Side-chain replacements in a nanobody designed against a U2A'/phosphoprotein 32 family A domain

The target was a metazoan U2A'/phosphoprotein 32 family A C-terminal domain-containing protein.

Target sequence: MARITEELIRRRSEHNNLEITTLEEISLHQQDIEKIEHLDKWCRNLKILYLQSNLIPKIENVGRLKYLEYLNLALNNITKVENLSGCESLQKLDFTVNFIGDLLSVESLKVNEHLKEM

Starting nanobody (binder), numbered sequentially: QVQLQESGGGLVQAGGSLRLSCAASGRTDSIYVMGWFRQAPGKEREFVAAILWDGGDTKYVDSVKGRFTISRDNSKNTVYLEMNSLKPEDTAVYYCGAVTSKGTVLGFVEGFKYWGQGTQVTVSS

Structure prediction before any mutation:
């Protein structure tokens, strides 16, 4: 099981010489990540975030990613759709094959006015 | 419409190996995820493994990690489950399932709309 670190971000984005705050896209798929963290502080300009095929149980710590347009959370362990209201630019969200047991939690996406695909 | 056909089940001794196959036919261009589930007598069907059709990313239930491997062969529209180090508690009917739509919001089992008939795996102690 793994956690998100600055080193992982730099390795996965080849962003060694630039401030990671300028990063607009990162692929963290299939890294055994157990928790979404740090990205909304360290990488606040993200537009595209690939997190599919990890071990993530909860959508959290994404609320300051106001430029995020695409979030892929397929094949994780998420049980509730929540905490996405701060992703004001979100256009595409993928949570295929998770453990969503609370159907009403999908209604939280009503505030994501730009959402075109789920 | 997608049709799924499992094969490869059987009787094996504890510690042994089996390879399950699941061939997809019909509208296979619509497949997004394929996976394996299992159901022991008197229990609910439980998730075993899944694979994203277009990238090959995989997911496993904890009890099979390191022992089972899901893989695919795009040229045959077939997904496999290689099962090693089998234990008696792996005894179940194994079902292949497919997801053809993104963003499935219902429970894990309900999101898979297409299923095969199942293949029996029996692991003797």
């Amino acid at each position: 099981m793994a956690r998100i670190t600055e080193e992982l971000i730099r390795r996965r984005s080849e962003h060694n010489n630039l401030e990671i705050t300028t990063l607009e896209e990162i692929s963290l798929h299939q890294q055994d990540i157990e928790k979404i963290e740090h990205l909304d502080k360290w990488c606040r300009n993200l537009k595209i975030l690939y997190l599919q095929s990890n071990l993530i149980p909860k959508i959290e710590n994404v609320g300051r990613l106001k430029y995020l347009e695409y979030l892929n959370l397929a094949l994780n362990n998420i049980t509730k759709v929540e905490n996405l209201s701060g992703c004001e630019s979100l256009q595409k969200l993928d949570f295929t094959v998770n453990f969503i047991g609370d159907l009403l939690s999908v209604e939280s996406l009503k505030v994501n006015e730009h959402l075109k695909e789920m | 419409q997608v049709q799924l056909q499992e094969s490869g089940g059987g009787l094996v001794q504890a510690g042994g190996s089996l390879r399950l196959s699941c061939a997809a036919s019909g509208r296979t261009d619509s497949i997004y995820v394929m996976g394996w589930f299992r159901q022991a007598p008197g229990k609910e069907r439980e998730f075993v493994a899944a694979i994203l059709w277009d990238g090959g990313d995989t997911k496993y239930v904890d009890s099979v990690k390191g022992r089972f491997t899901i893989s695919r062969d795009n040229s045959k529209n077939t997904v496999y489950l290689e099962m090693n180090s089998l234990k008696p508690e792996d005894t179940a009917v194994y079902y292949c399932g497919a997801v053809t739509s993104k963003g499935t919001v219902l429970g894990f089992v309900e999101g898979f709309k297409y299923w095969g008939q199942g293949t029996q795996v029996t692991v003797s102690s």

All structures and binding effects described here were computed, not measured.

In design 1, replacing D with I at position 57 and L with F at position 106 appeared to impair predicted binding. In CDR2, D57 had hydrogen-bonded to target H29 and S53, which an isoleucine side chain cannot do, while L106 in CDR3 had no steady contact. The variant could not be placed reliably, and the starting sequence remained the parent.

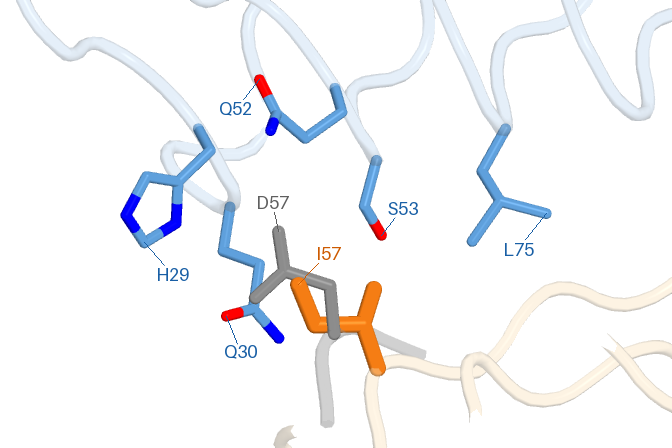
D to I at position 57 near target H29, Q30 and S53, with the old side chain gray, the new one orange and target residues blue. Only one of the repeated predictions is pictured each time, with dashes for its possible hydrogen bonds; the discussion ignores those that don't recur across predictions.

In design 2, L to R at position 52, K to P at 102, G to S at 103 and L to A at 106 were likely detrimental to predicted binding. Only L52 had made a substantial contact, against target L75. A charged arginine may suit that nonpolar neighbor poorly, but no dependable structure emerged to show this.

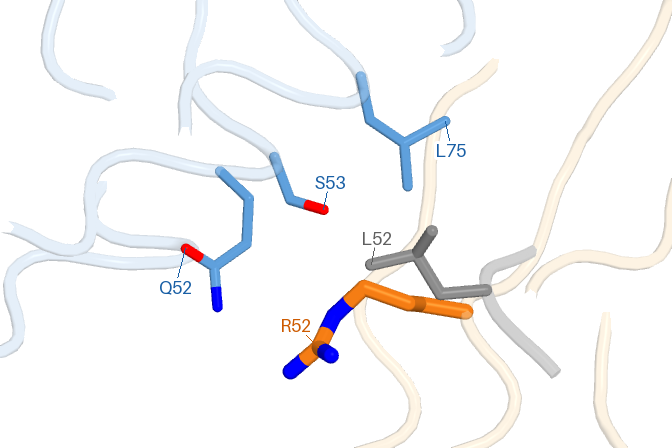
L to R at position 52 beside target Q52, S53 and L75.

Following L to Y at position 52 and F to Q at 108, design 3 showed greatly impaired predicted binding. Binder F108 had rested against target V97, N98 and F99. Glutamine removed hydrophobic surface there and tyrosine added bulk near target L75; with the pose uncertain, either could have been responsible.

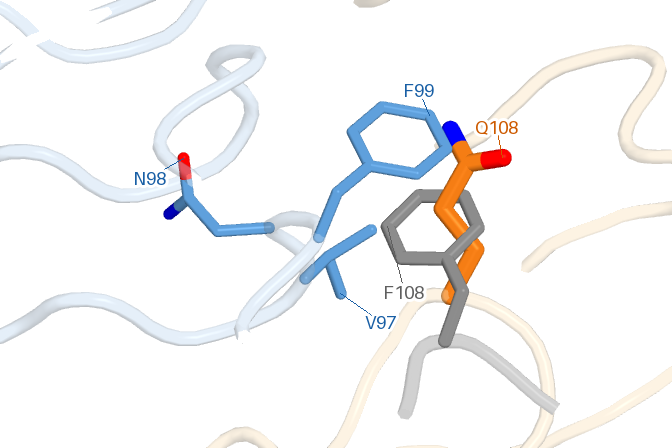
F to Q at position 108 beside target V97, N98 and F99.

Bearing K to N at position 59 and F to Y at 108, design 4 was predicted to bind less strongly. Binder K59 had lain along target L75 and hydrogen-bonded to N77. Asparagine may have been too short to do both, and tyrosine brought a hydroxyl to a largely nonpolar patch, although no reliable pose was obtained.

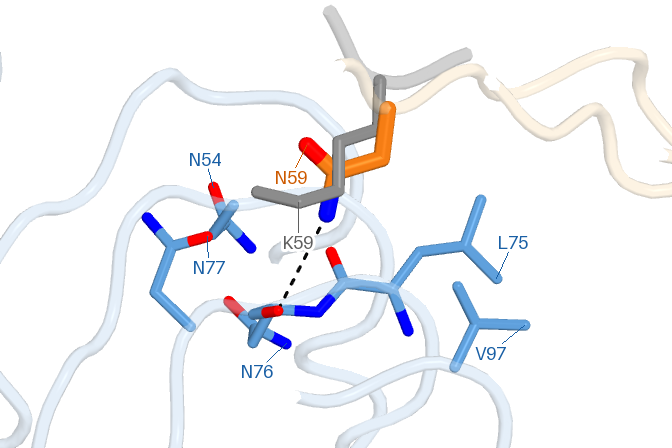
K to N at position 59 near target L75, N76 and N77.

In design 5, Y to S at position 32 and D to L at 57 were expected to make binding much weaker. In CDR1, Y32 had hydrogen-bonded to target D94 and touched T96, a reach serine lacks. The side-chain hydrogen bonds of binder D57 were removed too, and the binding mode was unresolved.

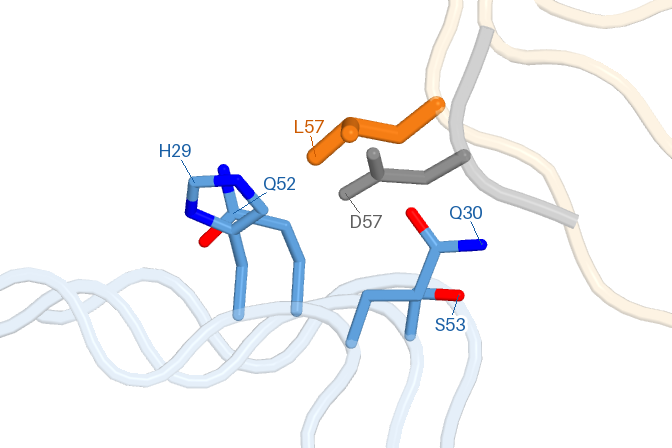
D to L at position 57 near target H29, Q30, Q52 and S53.

In design 6, L to I at position 52 and T to I at 104 appeared to have little effect on predicted binding. Binder I52 kept target L75 and added Q52. Unlike the threonine, I104 engaged target F95, V106 and M118, but binder V105 lost F95, so the gain may have been partly an exchange. The parent sequence was retained.

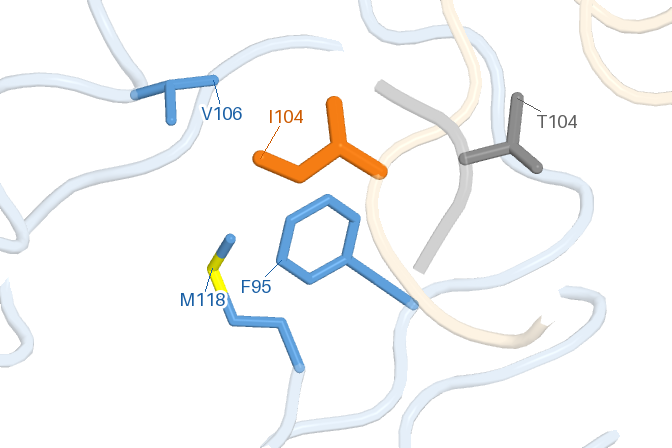
T to I at position 104 near target F95, V106 and M118.

In design 7, K to P at position 102, T to V at 104, L to F at 106 and F to I at 108 were likely neutral for predicted binding. Binder V104 took over target F95 from V105, F106 reached target L103 and V106, and I108 kept the phenylalanine's partners. Binder P102 only grazed the surface, while G103 gained backbone hydrogen bonds to target F95 and T96. The contacts did not explain the lack of improvement, and nothing was carried forward.

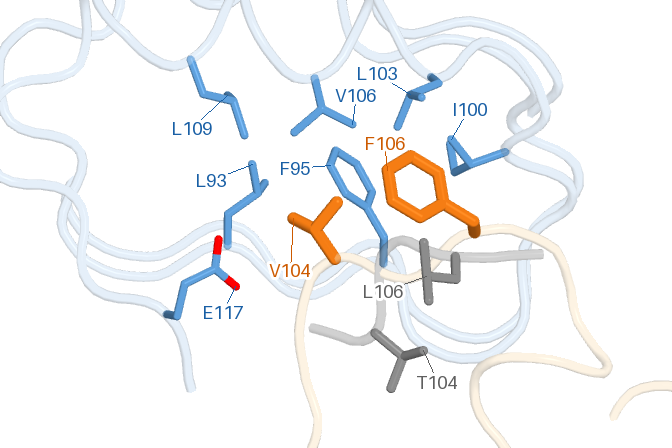
T to V at position 104 and L to F at 106 near target F95, L103 and V106, with the old binder laid onto the new pose.

Following Y to L at position 32 and F to W at 108, design 8 showed impaired predicted binding and no trustworthy pose. Leucine could not supply the hydrogen bond to target D94, and tryptophan may have crowded target V97, N98 and F99.

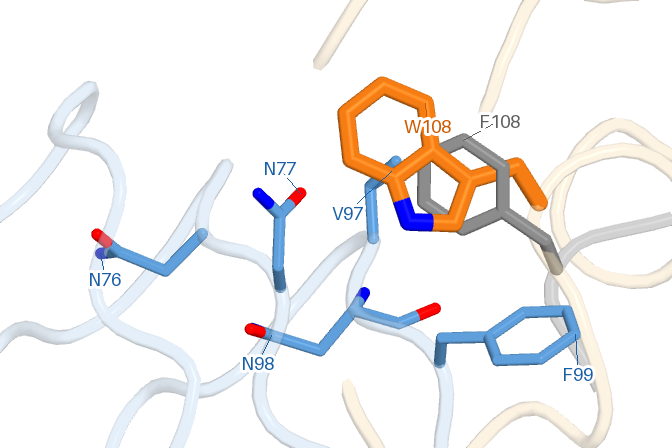
F to W at position 108 near target V97, N98 and F99.

Bearing L to M at position 52, K to P at 102, T to I at 104 and L to A at 106, design 9 was predicted to bind more strongly and became the parent sequence. Binder M52 touched target Q52 and L75, while P102 made only glancing contact. Binder I104 met a hydrophobic cluster of target L93, F95, V106 and L109, and V105 again lost F95. Binder A106 lay against target T96, and the backbones of A106 and G103 hydrogen-bonded to those of target V97 and F95, respectively. A small residue at 106 may have let CDR3 lie closer, but P102, I104 and A106 had each appeared in unimproved designs, so the credit belonged to the combination.

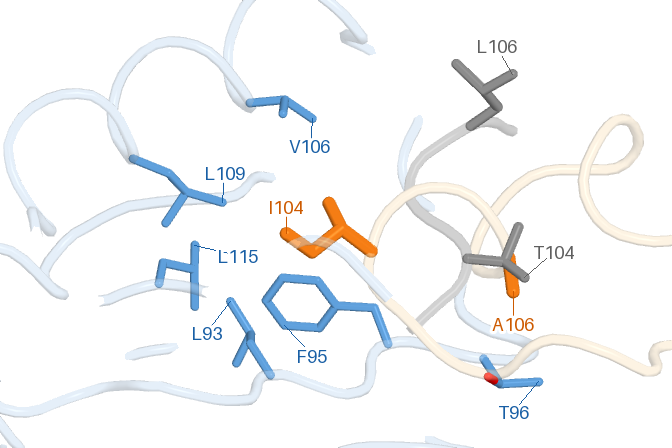
T to I at position 104 and L to A at 106 near target L93, F95, T96 and L109, with the old binder laid onto the new pose.

In design 10, G to S at position 103 and V to L at 109 were expected to make binding neither stronger nor weaker. Binder S103 preserved the glycine's backbone hydrogen bonds to target F95 and T96, and binder position 109 stayed off the interface. A few peripheral contacts shifted, and neither replacement was kept.

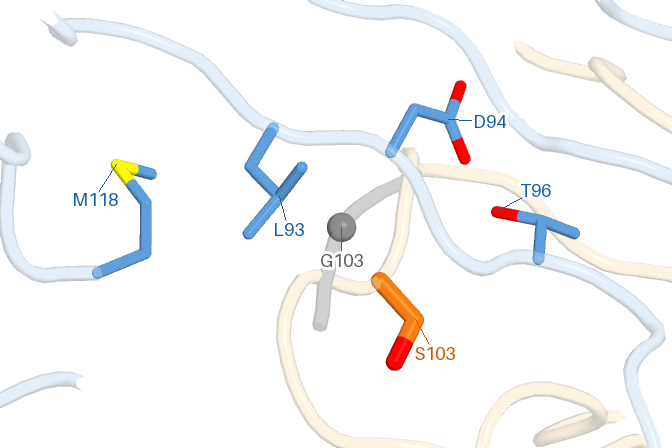
G to S at position 103 near target L93, D94, T96 and M118.

In design 11, G to S at position 103 and A to F at 106 appeared to impair predicted binding. Binder F106 reached target L103 and V106, but both replaced positions lost their backbone hydrogen bonds. Because serine had just been tolerated, the bulky ring was the likelier cause, perhaps by displacing the closely paired loop.

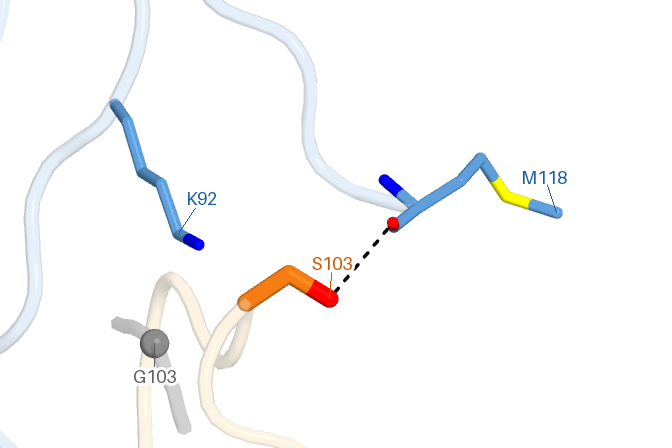
G to S at position 103 near target K92 and M118, with the old binder laid onto the new pose.

In design 12, D to L at position 57 and V to L at 109 were likely, relative to the parent sequence, highly beneficial for predicted binding, and both were carried forward. Binder L57 gave up the aspartate's hydrogen bonds but nestled among target H29, Q30, Q52 and S53, whereas binder L109 merely brushed target F99. This pointed to position 57, where leucine may cover a polar surface without the cost of burying a charge. Designs 1 and 5 had fared poorly with nonpolar residues there, so any benefit presumably depended on the rest of the sequence.

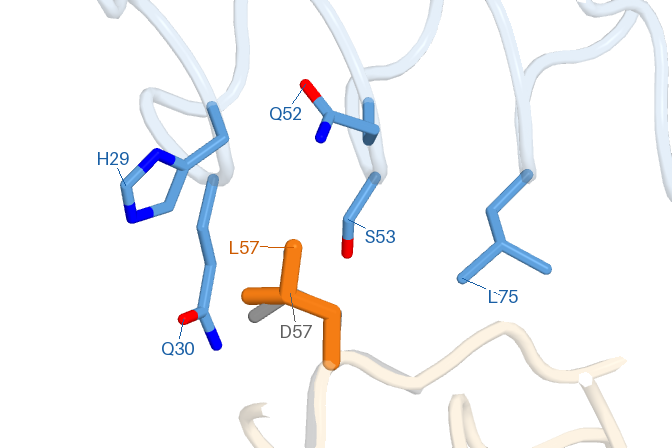
D to L at position 57 among target H29, Q30, Q52, S53 and L75.

Following L to D at position 57 and I to T at 104, both reversions, design 13 showed greatly impaired predicted binding and was discarded. Binder D57 recovered its hydrogen bonds but lost target Q30 and Q52, and T104 only skimmed target F95 and T96. Binder F108 returned to its starting partners. The restored hydrogen bonds apparently did not compensate for the lost packing.

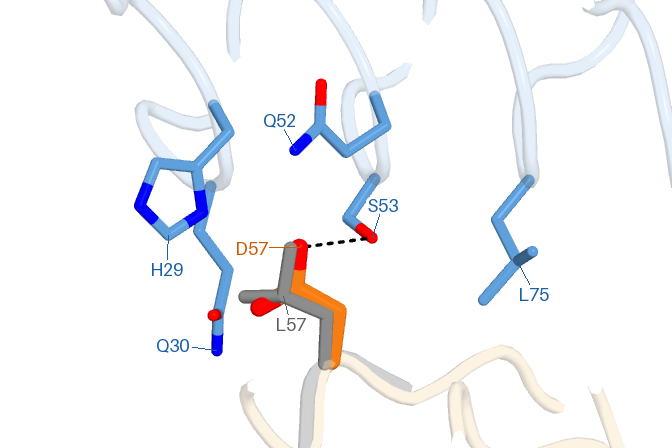
L to D at position 57 among target H29, Q30, Q52, S53 and L75.

Bearing Y to D at position 32, G to L at 103, I to A at 104 and A to S at 106, design 14 was predicted to bind far less strongly. Aspartate put a like charge near target D94, alanine offered little to the cluster around target F95, and both backbone-pairing residues grew larger. Without a reliable structure, these possible causes could not be separated.

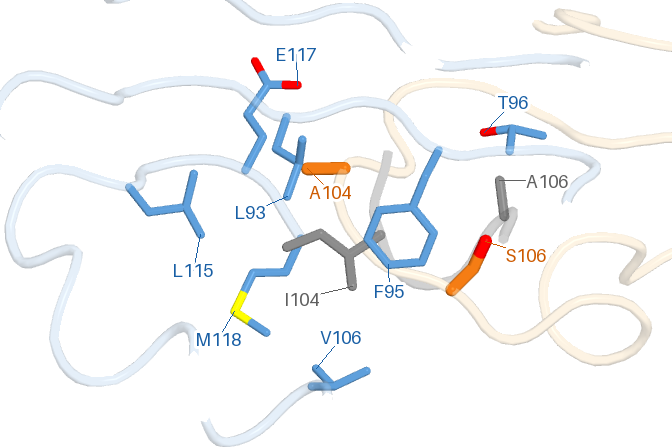
I to A at position 104 and A to S at 106 near target L93, F95 and T96.

In design 15, Y to K at position 32, M to R at 52, G to S at 103 and I to T at 104 were expected to make binding much weaker. The pose was uncertain. Lysine might have paired with target D94, but the ring of binder Y32 was gone, and nonpolar partners of target L75 and F95 had become polar.

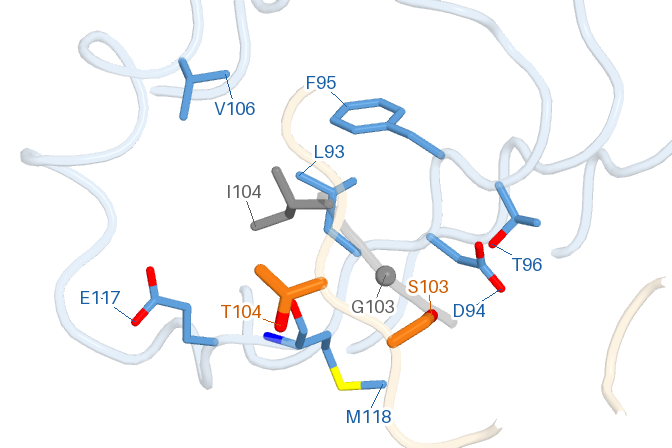
I to T at position 104 and G to S at 103 near target L93, D94, F95 and T96, with the variant laid onto the earlier pose.

In design 16, G to D at position 55 and E to G at 110 appeared to improve predicted binding, giving a new parent sequence. Neither original residue had a steady contact, nor did D55. Binder G110 lightly touched target T96, V97 and F99. Removing a charged side chain near this patch may have helped, but the contacts offered no clear explanation.

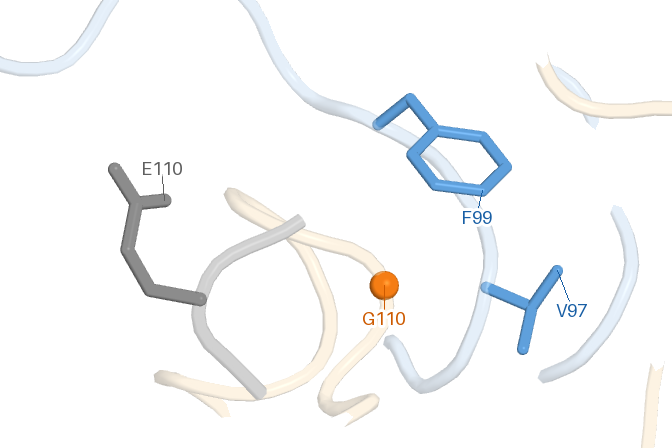
E to G at position 110 near target V97 and F99, with the old binder laid onto the new pose.

In design 17, Y to E at position 32, G to P at 103, F to L at 108 and G to D at 110 were likely highly detrimental to predicted binding. Glutamate could have repelled target D94, and proline lacks the amide hydrogen that backbone pairing may require. Leucine offered less surface to target I100, L103 and V106, by then the partners of binder F108, and aspartate returned a charge to 110. No pose was dependable enough to distinguish these effects.

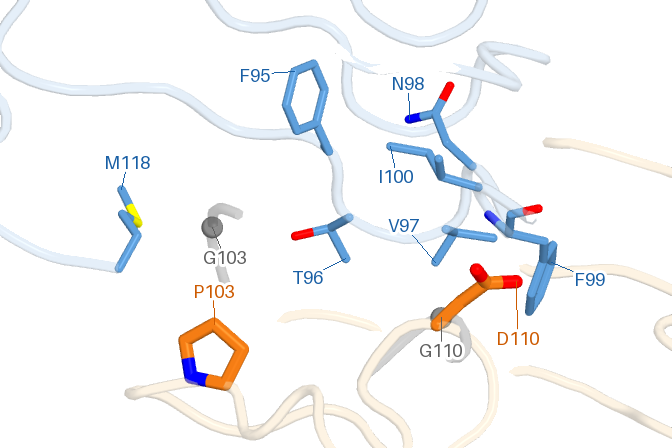
G to P at position 103 and G to D at 110 near target F95, T96, V97 and F99, with the variant laid onto the earlier pose.

Design 16 was the best overall, with a confidently modelled interface and far better predicted binding than the start. It carried M52, D55, L57, P102, I104, A106, L109 and G110.

Final sequence: QVQLQESGGGLVQAGGSLRLSCAASGRTDSIYVMGWFRQAPGKEREFVAAIMWDDGLTKYVDSVKGRFTISRDNSKNTVYLEMNSLKPEDTAVYYCGAVTSPGIVAGFLGGFKYWGQGTQVTVSS

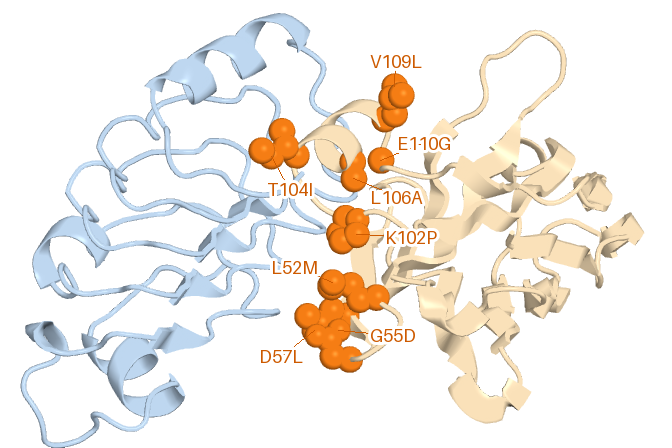
The final complex, with the target pale blue, the binder pale orange and side chains that differ from the start as orange spheres.

The predictions favored a CDR3 that paired its backbone with the target between F95 and I100, through small binder residues at 103, 106 and 107. Hydrophobic side chains completed this contact: binder I104 against target L93, F95, L109 and M118, binder F108 against target I100, L103 and V106, and framework F37 and F47 against target F99. In CDR2, the favored residues were methionine at 52 and lysine at 59 beside target L75, and, with the remodelled CDR3, leucine at 57 against target H29, Q30, Q52 and S53. Binder Y32 supplied a hydrogen bond to target D94, and every design lacking it fared worse. Although always tested alongside other replacements, the changes the predictions advised against were loss of Y32, arginine or tyrosine at 52, small or polar residues at 104, and leucine or proline at 103 or bulk at 106 once the backbones had paired.